Interviewer: The target is a phage head-tail adaptor from Corynebacterium.

Target sequence: MIFTERITILRARIVDGEYGGKEEDWTNPVEIPVTFPVSVQPVGSEETESAASHQVSDKWRVFSEPPNLIEELRPTDRVRVDTWGGIELDVAARPLHWRTEFLAHTECDLEVIRGARRN

Starting nanobody: QVQLVESGGGSVQAGGSLRLSCVASGDTFSIRIFGWFRQAPGKEREGVAALVLSVGYTYYADSVKGRFTVSLDNAKNTVYLQMNSLKPEDTALYYCAAHTRFVDLGGIVEGFDYWGQGTQVTVSA

Folding the sequences together gives this model.
Amino acid sequence: MIFTERITILRARIVDGEYGGKEEDWTNPVEIPVTFPVSVQPVGSEETESAASHQVSDKWRVFSEPPNLIEELRPTDRVRVDTWGGIELDVAARPLHWRTEFLAHTECDLEVIRGARRN
Amino acid sequence: QVQLVESGGGSVQAGGSLRLSCVASGDTFSIRIFGWFRQAPGKEREGVAALVLSVGYTYYADSVKGRFTVSLDNAKNTVYLQMNSLKPEDTALYYCAAHTRFVDLGGIVEGFDYWGQGTQVTVSA
């Protein structure tokens, strides 16, 4: 597996909704660049395909290069893949982090953004 | 649940080789990281080697780099530690460990959650 992609975490601002609830505001999200390369792969497919050939997949997974952790990533964030011309993906499940005495790693499922959540 | 059973320990003279085995059973599809640890008498337990399955990443402690090799046989659910050019300071109880997948709210899951009973390696001068 090769770690050549660059990503930025996108986080909605939380604003008051019309009926007193809280809403996500995606018009000017908080941007948190990930300072190390990652790998972004299609879920359930072969791991050897290039990232460019995988743009049509609905489901993806991001992998940090050990010993790096993507600690800032939250289940409600989006991920912009900067090396794919800024394609945006939703975080699809809780990020999985682990750390041992001598290594650390993050994996996170991503998916294509659907419906009304688009800006 | 995951069970880990080590074997292959024993006594060897310095410069010799041993191959440790760790057979995993139970919910082995949940395993994300295999680790090898050792503890010598009067010392703290230390990490020796690790294999991150998803990315094929291997890690070795500086004291064993170039002498020890970790590998996996998926068909047998067995992780190996090949130990070459053994030294008396490699004498220790060696443990196999596994780290499994967790659902987490963005926290960091620390450590290894499954451990074997250990296998003794003794290297004489």

Designer: All structures and outcomes here are model predictions, so experiments might show different effects on binding.

Interviewer: Numbering sequentially along each chain, what does V103I do in the nanobody's CDR3?

Designer: Val103 has no known partners, since the starting nanobody cannot be placed reliably on the target. The substitution is predicted to leave binding about the same. Placement stays uncertain, and the start remains the current lead.

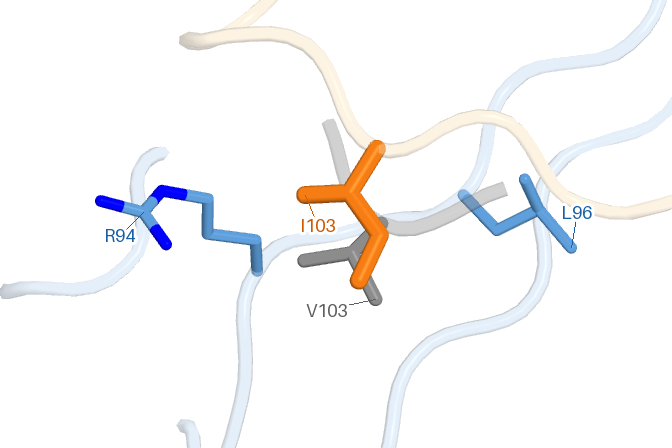
V103I near target Arg94 and Leu96, with the old side chain gray, the new one orange and target residues blue. Only one of the repeated predictions is pictured each time, with dashes for its possible hydrogen bonds; a bond that most other predictions lack is treated as absent in the text.

Interviewer: What about I33V, V55L, D104S and G107L together?

Designer: These span all three CDRs, with no dependable contacts beforehand. The design is expected to be a weaker binder and is dropped. It also lacks a settled position, so contacts cannot explain why.

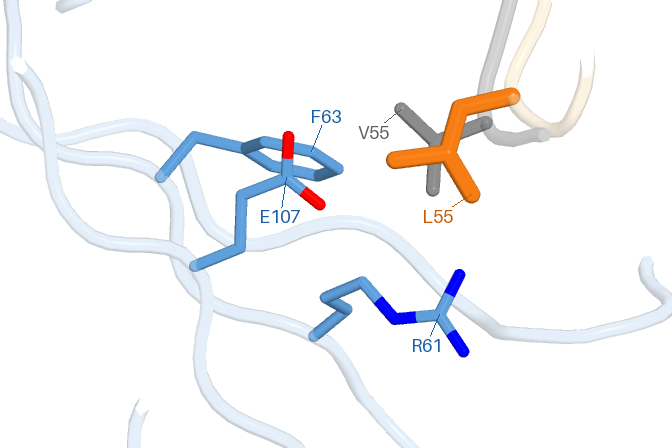
V55L near target Arg61, Phe63 and Glu107, with the old binder laid onto the new pose.

Interviewer: And V52I in CDR2, with E110K and F112W in CDR3?

Designer: Again, the old residues have no established partners. This combination is predicted to improve binding and becomes the current lead. The nanobody now has a defined position: Ile52 rests against target Leu103 and His105, while Lys110 grazes target Arg99. Trp112 lies against target Thr100 and Glu101, hydrogen-bonding to the threonine. Its ring NH offers a donor that phenylalanine lacks, which may help, but the three substitutions share the credit.

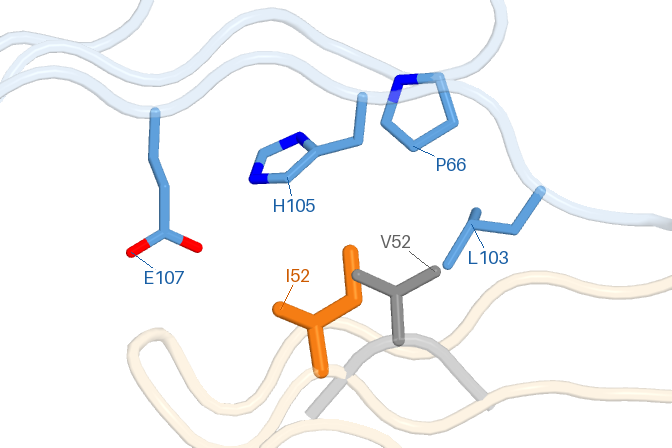
V52I with target Pro66, Leu103, His105 and Glu107.

Interviewer: How does V55L fare alone?

Designer: Val55, in CDR2, touches target Met1 and Phe63. Leucine is predicted to stabilize the complex and is carried forward. It keeps Phe63 and trades Met1 for Ile2, which binder Tyr57 now also reaches, although binder Val103 leaves target Leu96. The longer side chain probably fits this hydrophobic patch better.

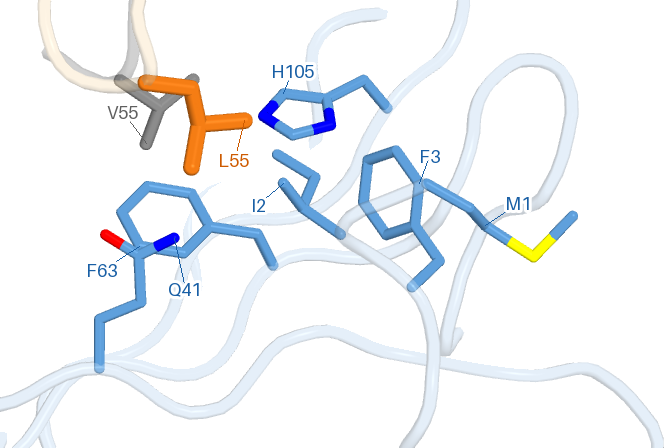
V55L with target Met1, Ile2, Phe3, Gln41, Phe63 and His105.

Interviewer: What happens with Y59D, H99F, D104G and G111S?

Designer: In CDR2, Tyr59 covers target Pro66, Phe102 and Leu103. In CDR3, His99 meets target Trp98, while Asp104 and Gly111 brush target Arg94 and Thr100, respectively. The set is predicted to impair binding severely and is discarded. No reliable placement survives. Putting a small charged group against that nonpolar surface makes Y59D a plausible cause, though it is not isolated.

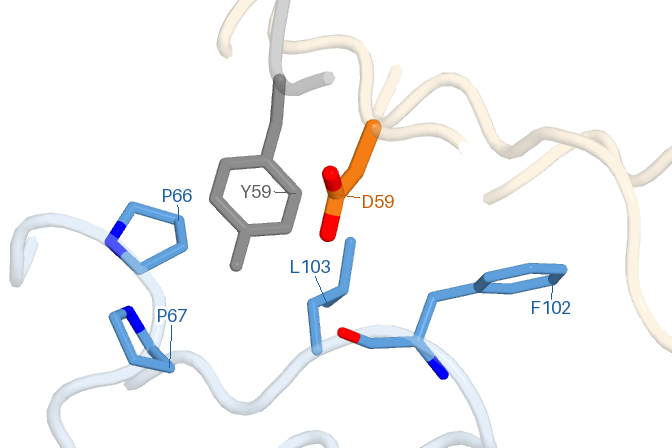
Y59D with target Pro66, Pro67, Phe102 and Leu103.

Interviewer: Take R101S, G106L and G107S, all in CDR3.

Designer: Arg101 leans on target Leu96, Gly106 skims target Arg94, and Gly107 forms a backbone hydrogen bond with target His97. A weaker binder is expected, so the current lead stands. Ser101 only grazes target Trp98, and Ser107 has no lasting partner. Leu106 reaches target Glu71, His97 and Arg99, and binder Lys110 bonds to Arg99's backbone. However, binder Val109 loses its backbone bonds to His97 and Arg99, and its contact with Trp98. The loop seems to pair differently with this target strand, at a net cost.

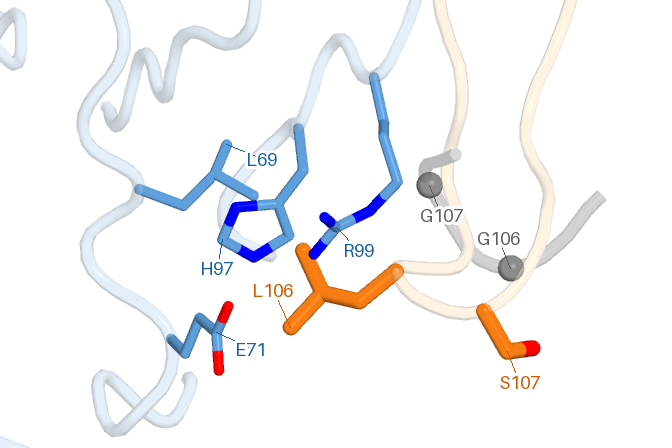
G106L and G107S near target Leu69, Glu71, His97 and Arg99, with the old binder laid onto the new pose.

Interviewer: What of R32F, Y57F and W112F?

Designer: Arg32, in CDR1, lies against target Trp98, and Tyr57 against target Ile2, Phe3 and Pro66. Trp112 hydrogen-bonds to target Thr100 and the backbone of Glu101. Together the substitutions are predicted to destabilize the complex greatly, and none is kept. The nanobody's position becomes uncertain. Phenylalanine cannot make Trp112's side-chain hydrogen bonding, but either other substitution could also matter.

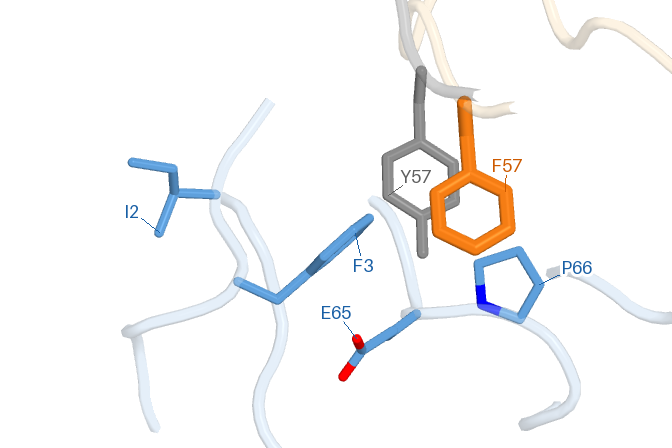
Y57F with target Ile2, Phe3, Glu65 and Pro66.

Interviewer: How about G107S, I108V and K110R?

Designer: Gly107 has its backbone bond to target His97, while Ile108 and Lys110 lightly touch the stretch from there to target Thr100. This design is predicted to impair binding and is set aside. Ser107 and Val108 just brush target Arg99. Arg110 pairs with the backbone of target Arg99 and Glu101, and binder Val103 with that of His97, but Gly107's and Val109's bonds vanish. The new pairing apparently fails to compensate.

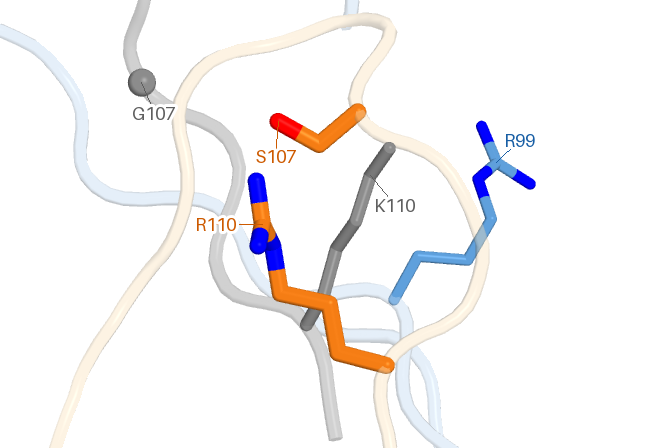
G107S and K110R near target Arg99, with the old binder laid onto the new pose.

Interviewer: And S54R, D104R and G107S?

Designer: Ser54, in CDR2, sits at the edge of target Phe63 and Glu107. Asp104 skims target Arg94, and Gly107 bonds to target His97. The result is expected to be a much weaker binder and is not retained. With no trustworthy placement, I can only suggest crowding at position 54, charge repulsion at 104, or a disturbed loop at 107.

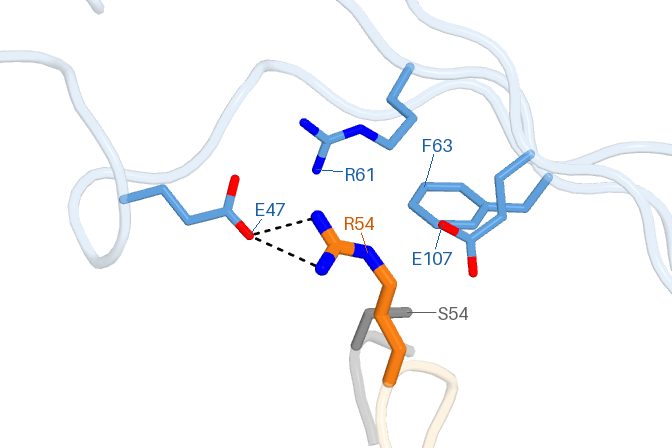
S54R with target Glu47, Arg61, Phe63 and Glu107.

Interviewer: What does Y57V do by itself?

Designer: The CDR2 tyrosine spans target Ile2, Phe3 and Pro66. Valine is predicted to impair binding sharply, so Tyr57 stays. The model no longer settles on a position, perhaps because valine is too short to cover this patch.

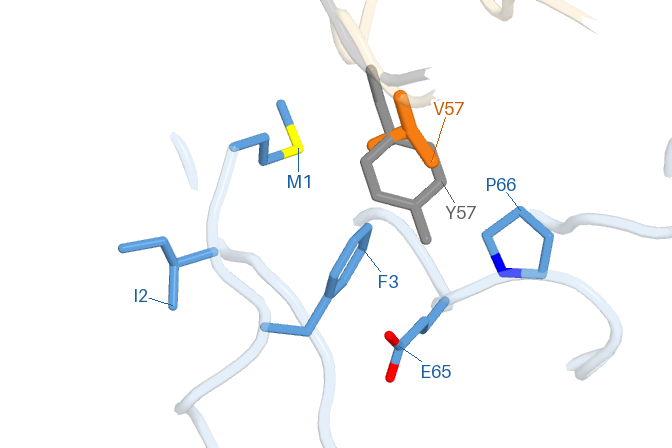
Y57V with target Met1, Ile2, Phe3, Glu65 and Pro66.

Interviewer: And G107E alone?

Designer: Gly107 pairs with the backbone of target His97. Glutamate is predicted to destabilize the complex, leaving the current lead in place. Glu107 merely brushes His97, and binder Val109 loses its bond there too. Binder Ile108 gains target Arg99, while binder Ala61 leaves target Phe102. Glycine may permit a backbone shape that side chains disfavor, consistent with the serine designs.

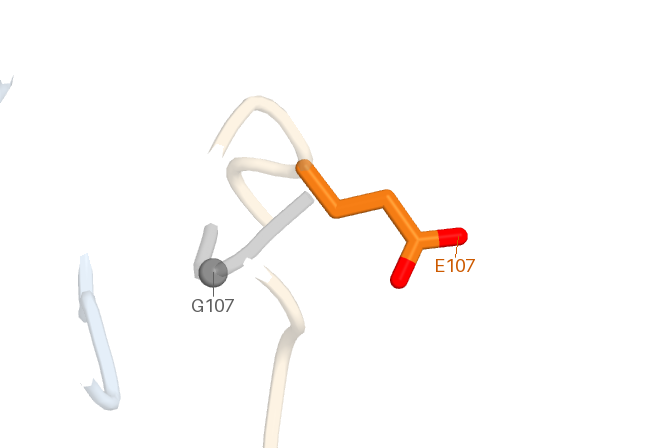
G107E, with the old binder laid onto the new pose and no target residue close enough to draw.

Interviewer: Consider Y57I, H99L, L105R and G111S.

Designer: Tyr57 contacts target Ile2, Phe3 and Pro66, and His99 target Trp98. Leu105 has no regular partner, and Gly111 grazes target Thr100. This design is expected to be a stronger binder and takes over as the current lead. Ile57 meets target Phe3, Phe63 and Pro66, and Leu99 spans target Trp98 and Thr100. Arg105 and Ser111 add no evident contact. Binder Tyr59 gains target Pro67 and Trp112 gains target Leu103, though Ala61 leaves target Phe102. Better hydrophobic fit is a reasonable inference. Isoleucine may reach where valine cannot, but its companions could be responsible.

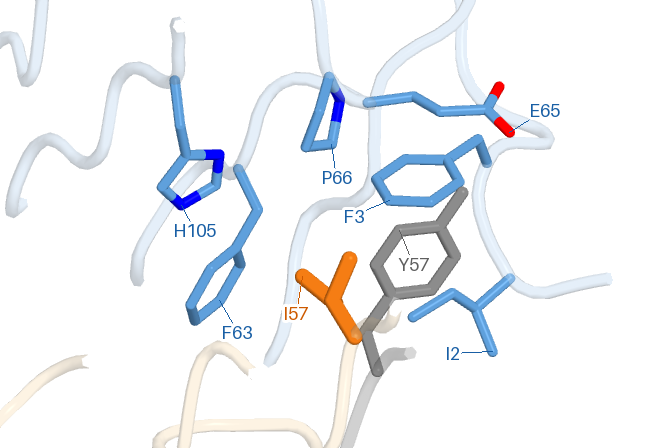
Y57I with target Ile2, Phe3, Phe63, Glu65, Pro66 and His105.

Interviewer: What does L55V do in this setting?

Designer: Leu55 nestles against target Ile2, Gln41 and Phe63. Returning to valine is predicted to destabilize the complex substantially, so leucine stays. Val55 touches target Met1 and Phe63, while binder Ile57 loses target Pro66 and Tyr59 loses target Pro67. Leucine's reach seems to help seat the rest of CDR2.

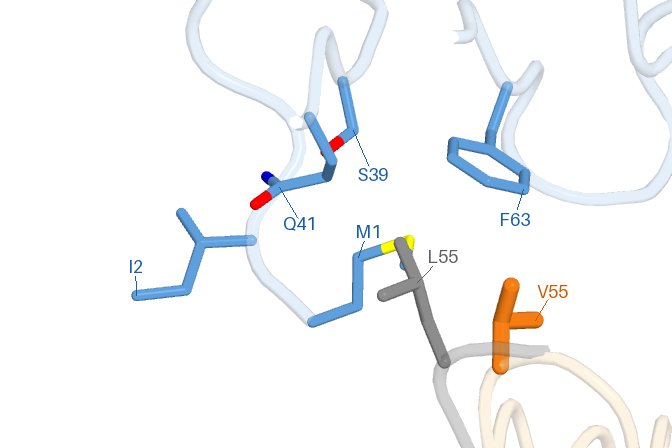
L55V with target Met1, Ile2, Ser39, Gln41 and Phe63.

Interviewer: What about F102P in CDR3?

Designer: The nanobody's Phe102 makes no persistent contact. Proline is predicted to improve binding and joins the current lead. It lies along target Leu96, His97 and Trp98. Its compact ring supplies nonpolar contact and may also hold the loop in a suitable shape.

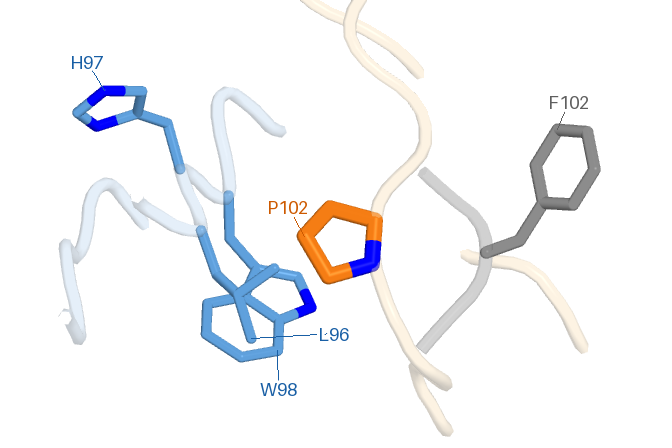
F102P with target Leu96, His97 and Trp98, with the old binder laid onto the new pose.

Interviewer: And F29S, L55V, I108V and W112F?

Designer: Phe29, in CDR1, has no steady partner, and Ile108 brushes target Arg99. Leu55 meets target Ile2, Gln41 and Phe63, while Trp112 engages target Thr100, Glu101 and Leu103. A far weaker binder is expected, and the set is dropped. Ser29 stays unengaged, Val108 grazes target His97 and Arg99, and Val55 shifts to target Met1, Phe3, Phe63 and His105. Phe112 loses Trp112's contacts. In the framework, Phe37 leaves target Glu101 and Phe102, and Arg45 loses its salt bridge to Glu101. L55V is unfavorable alone, and W112F plausibly adds to the loss.

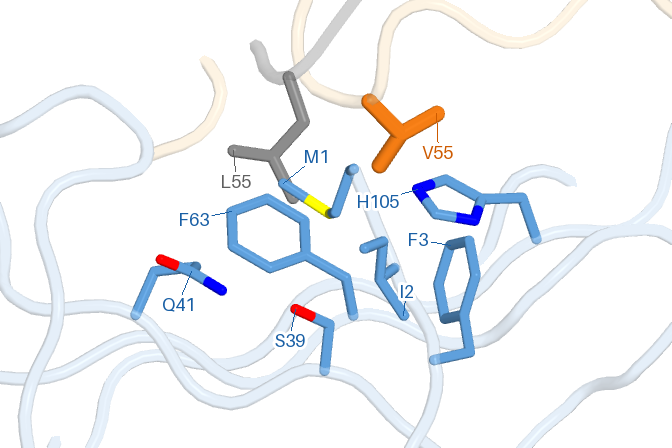
L55V with target Met1, Ile2, Phe3, Ser39, Gln41, Phe63 and His105.

Interviewer: Which design is best overall?

Designer: The one carrying V52I, V55L, Y57I, H99L, F102P, L105R, E110K, G111S and F112W. It is expected to be a far stronger binder than the start, with a confidently modelled interface.

Its sequence: QVQLVESGGGSVQAGGSLRLSCVASGDTFSIRIFGWFRQAPGKEREGVAALILSLGITYYADSVKGRFTVSLDNAKNTVYLQMNSLKPEDTALYYCAALTRPVDRGGIVKSWDYWGQGTQVTVSA

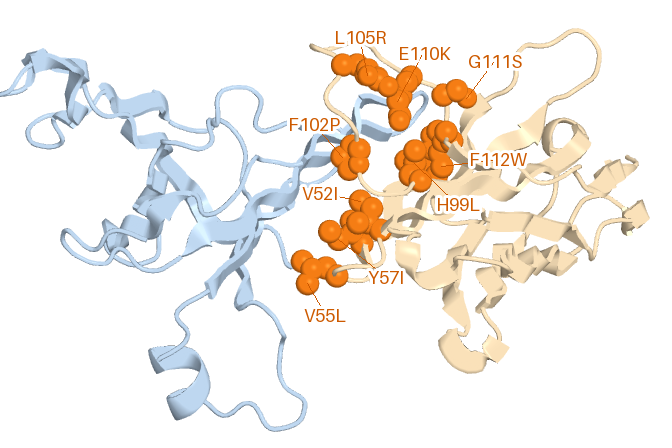
The whole final complex, with the target pale blue, the binder pale orange and side chains that differ from the start as orange spheres.

Interviewer: What does this target want from a binder?

Designer: The predictions favor hydrophobic CDR2 side chains over target Ile2, Phe3, Phe63, Pro66 and Phe102. Leu55 has the clearest support, alongside Ile52, Ile57 and Tyr59, with small Ser54 hydrogen-bonding to target Glu107.

Around target Trp98, they favor nonpolar contact from binder Ile33, Leu99 and Pro102, with Arg32 alongside. Binder Lys110 pairs with the backbone of target Arg99 and Glu101. Trp112 offers bulk and hydrogen bonding at target Thr100 and Glu101, and that glutamate also takes a hydrogen bond from binder Ser111 and a salt bridge from binder Arg45.

They argue against valine at binder positions 55 or 57 and against replacing Gly107. Aspartate at 59, arginine at 54 and phenylalanine at 112 also look risky, though those appear only alongside other substitutions.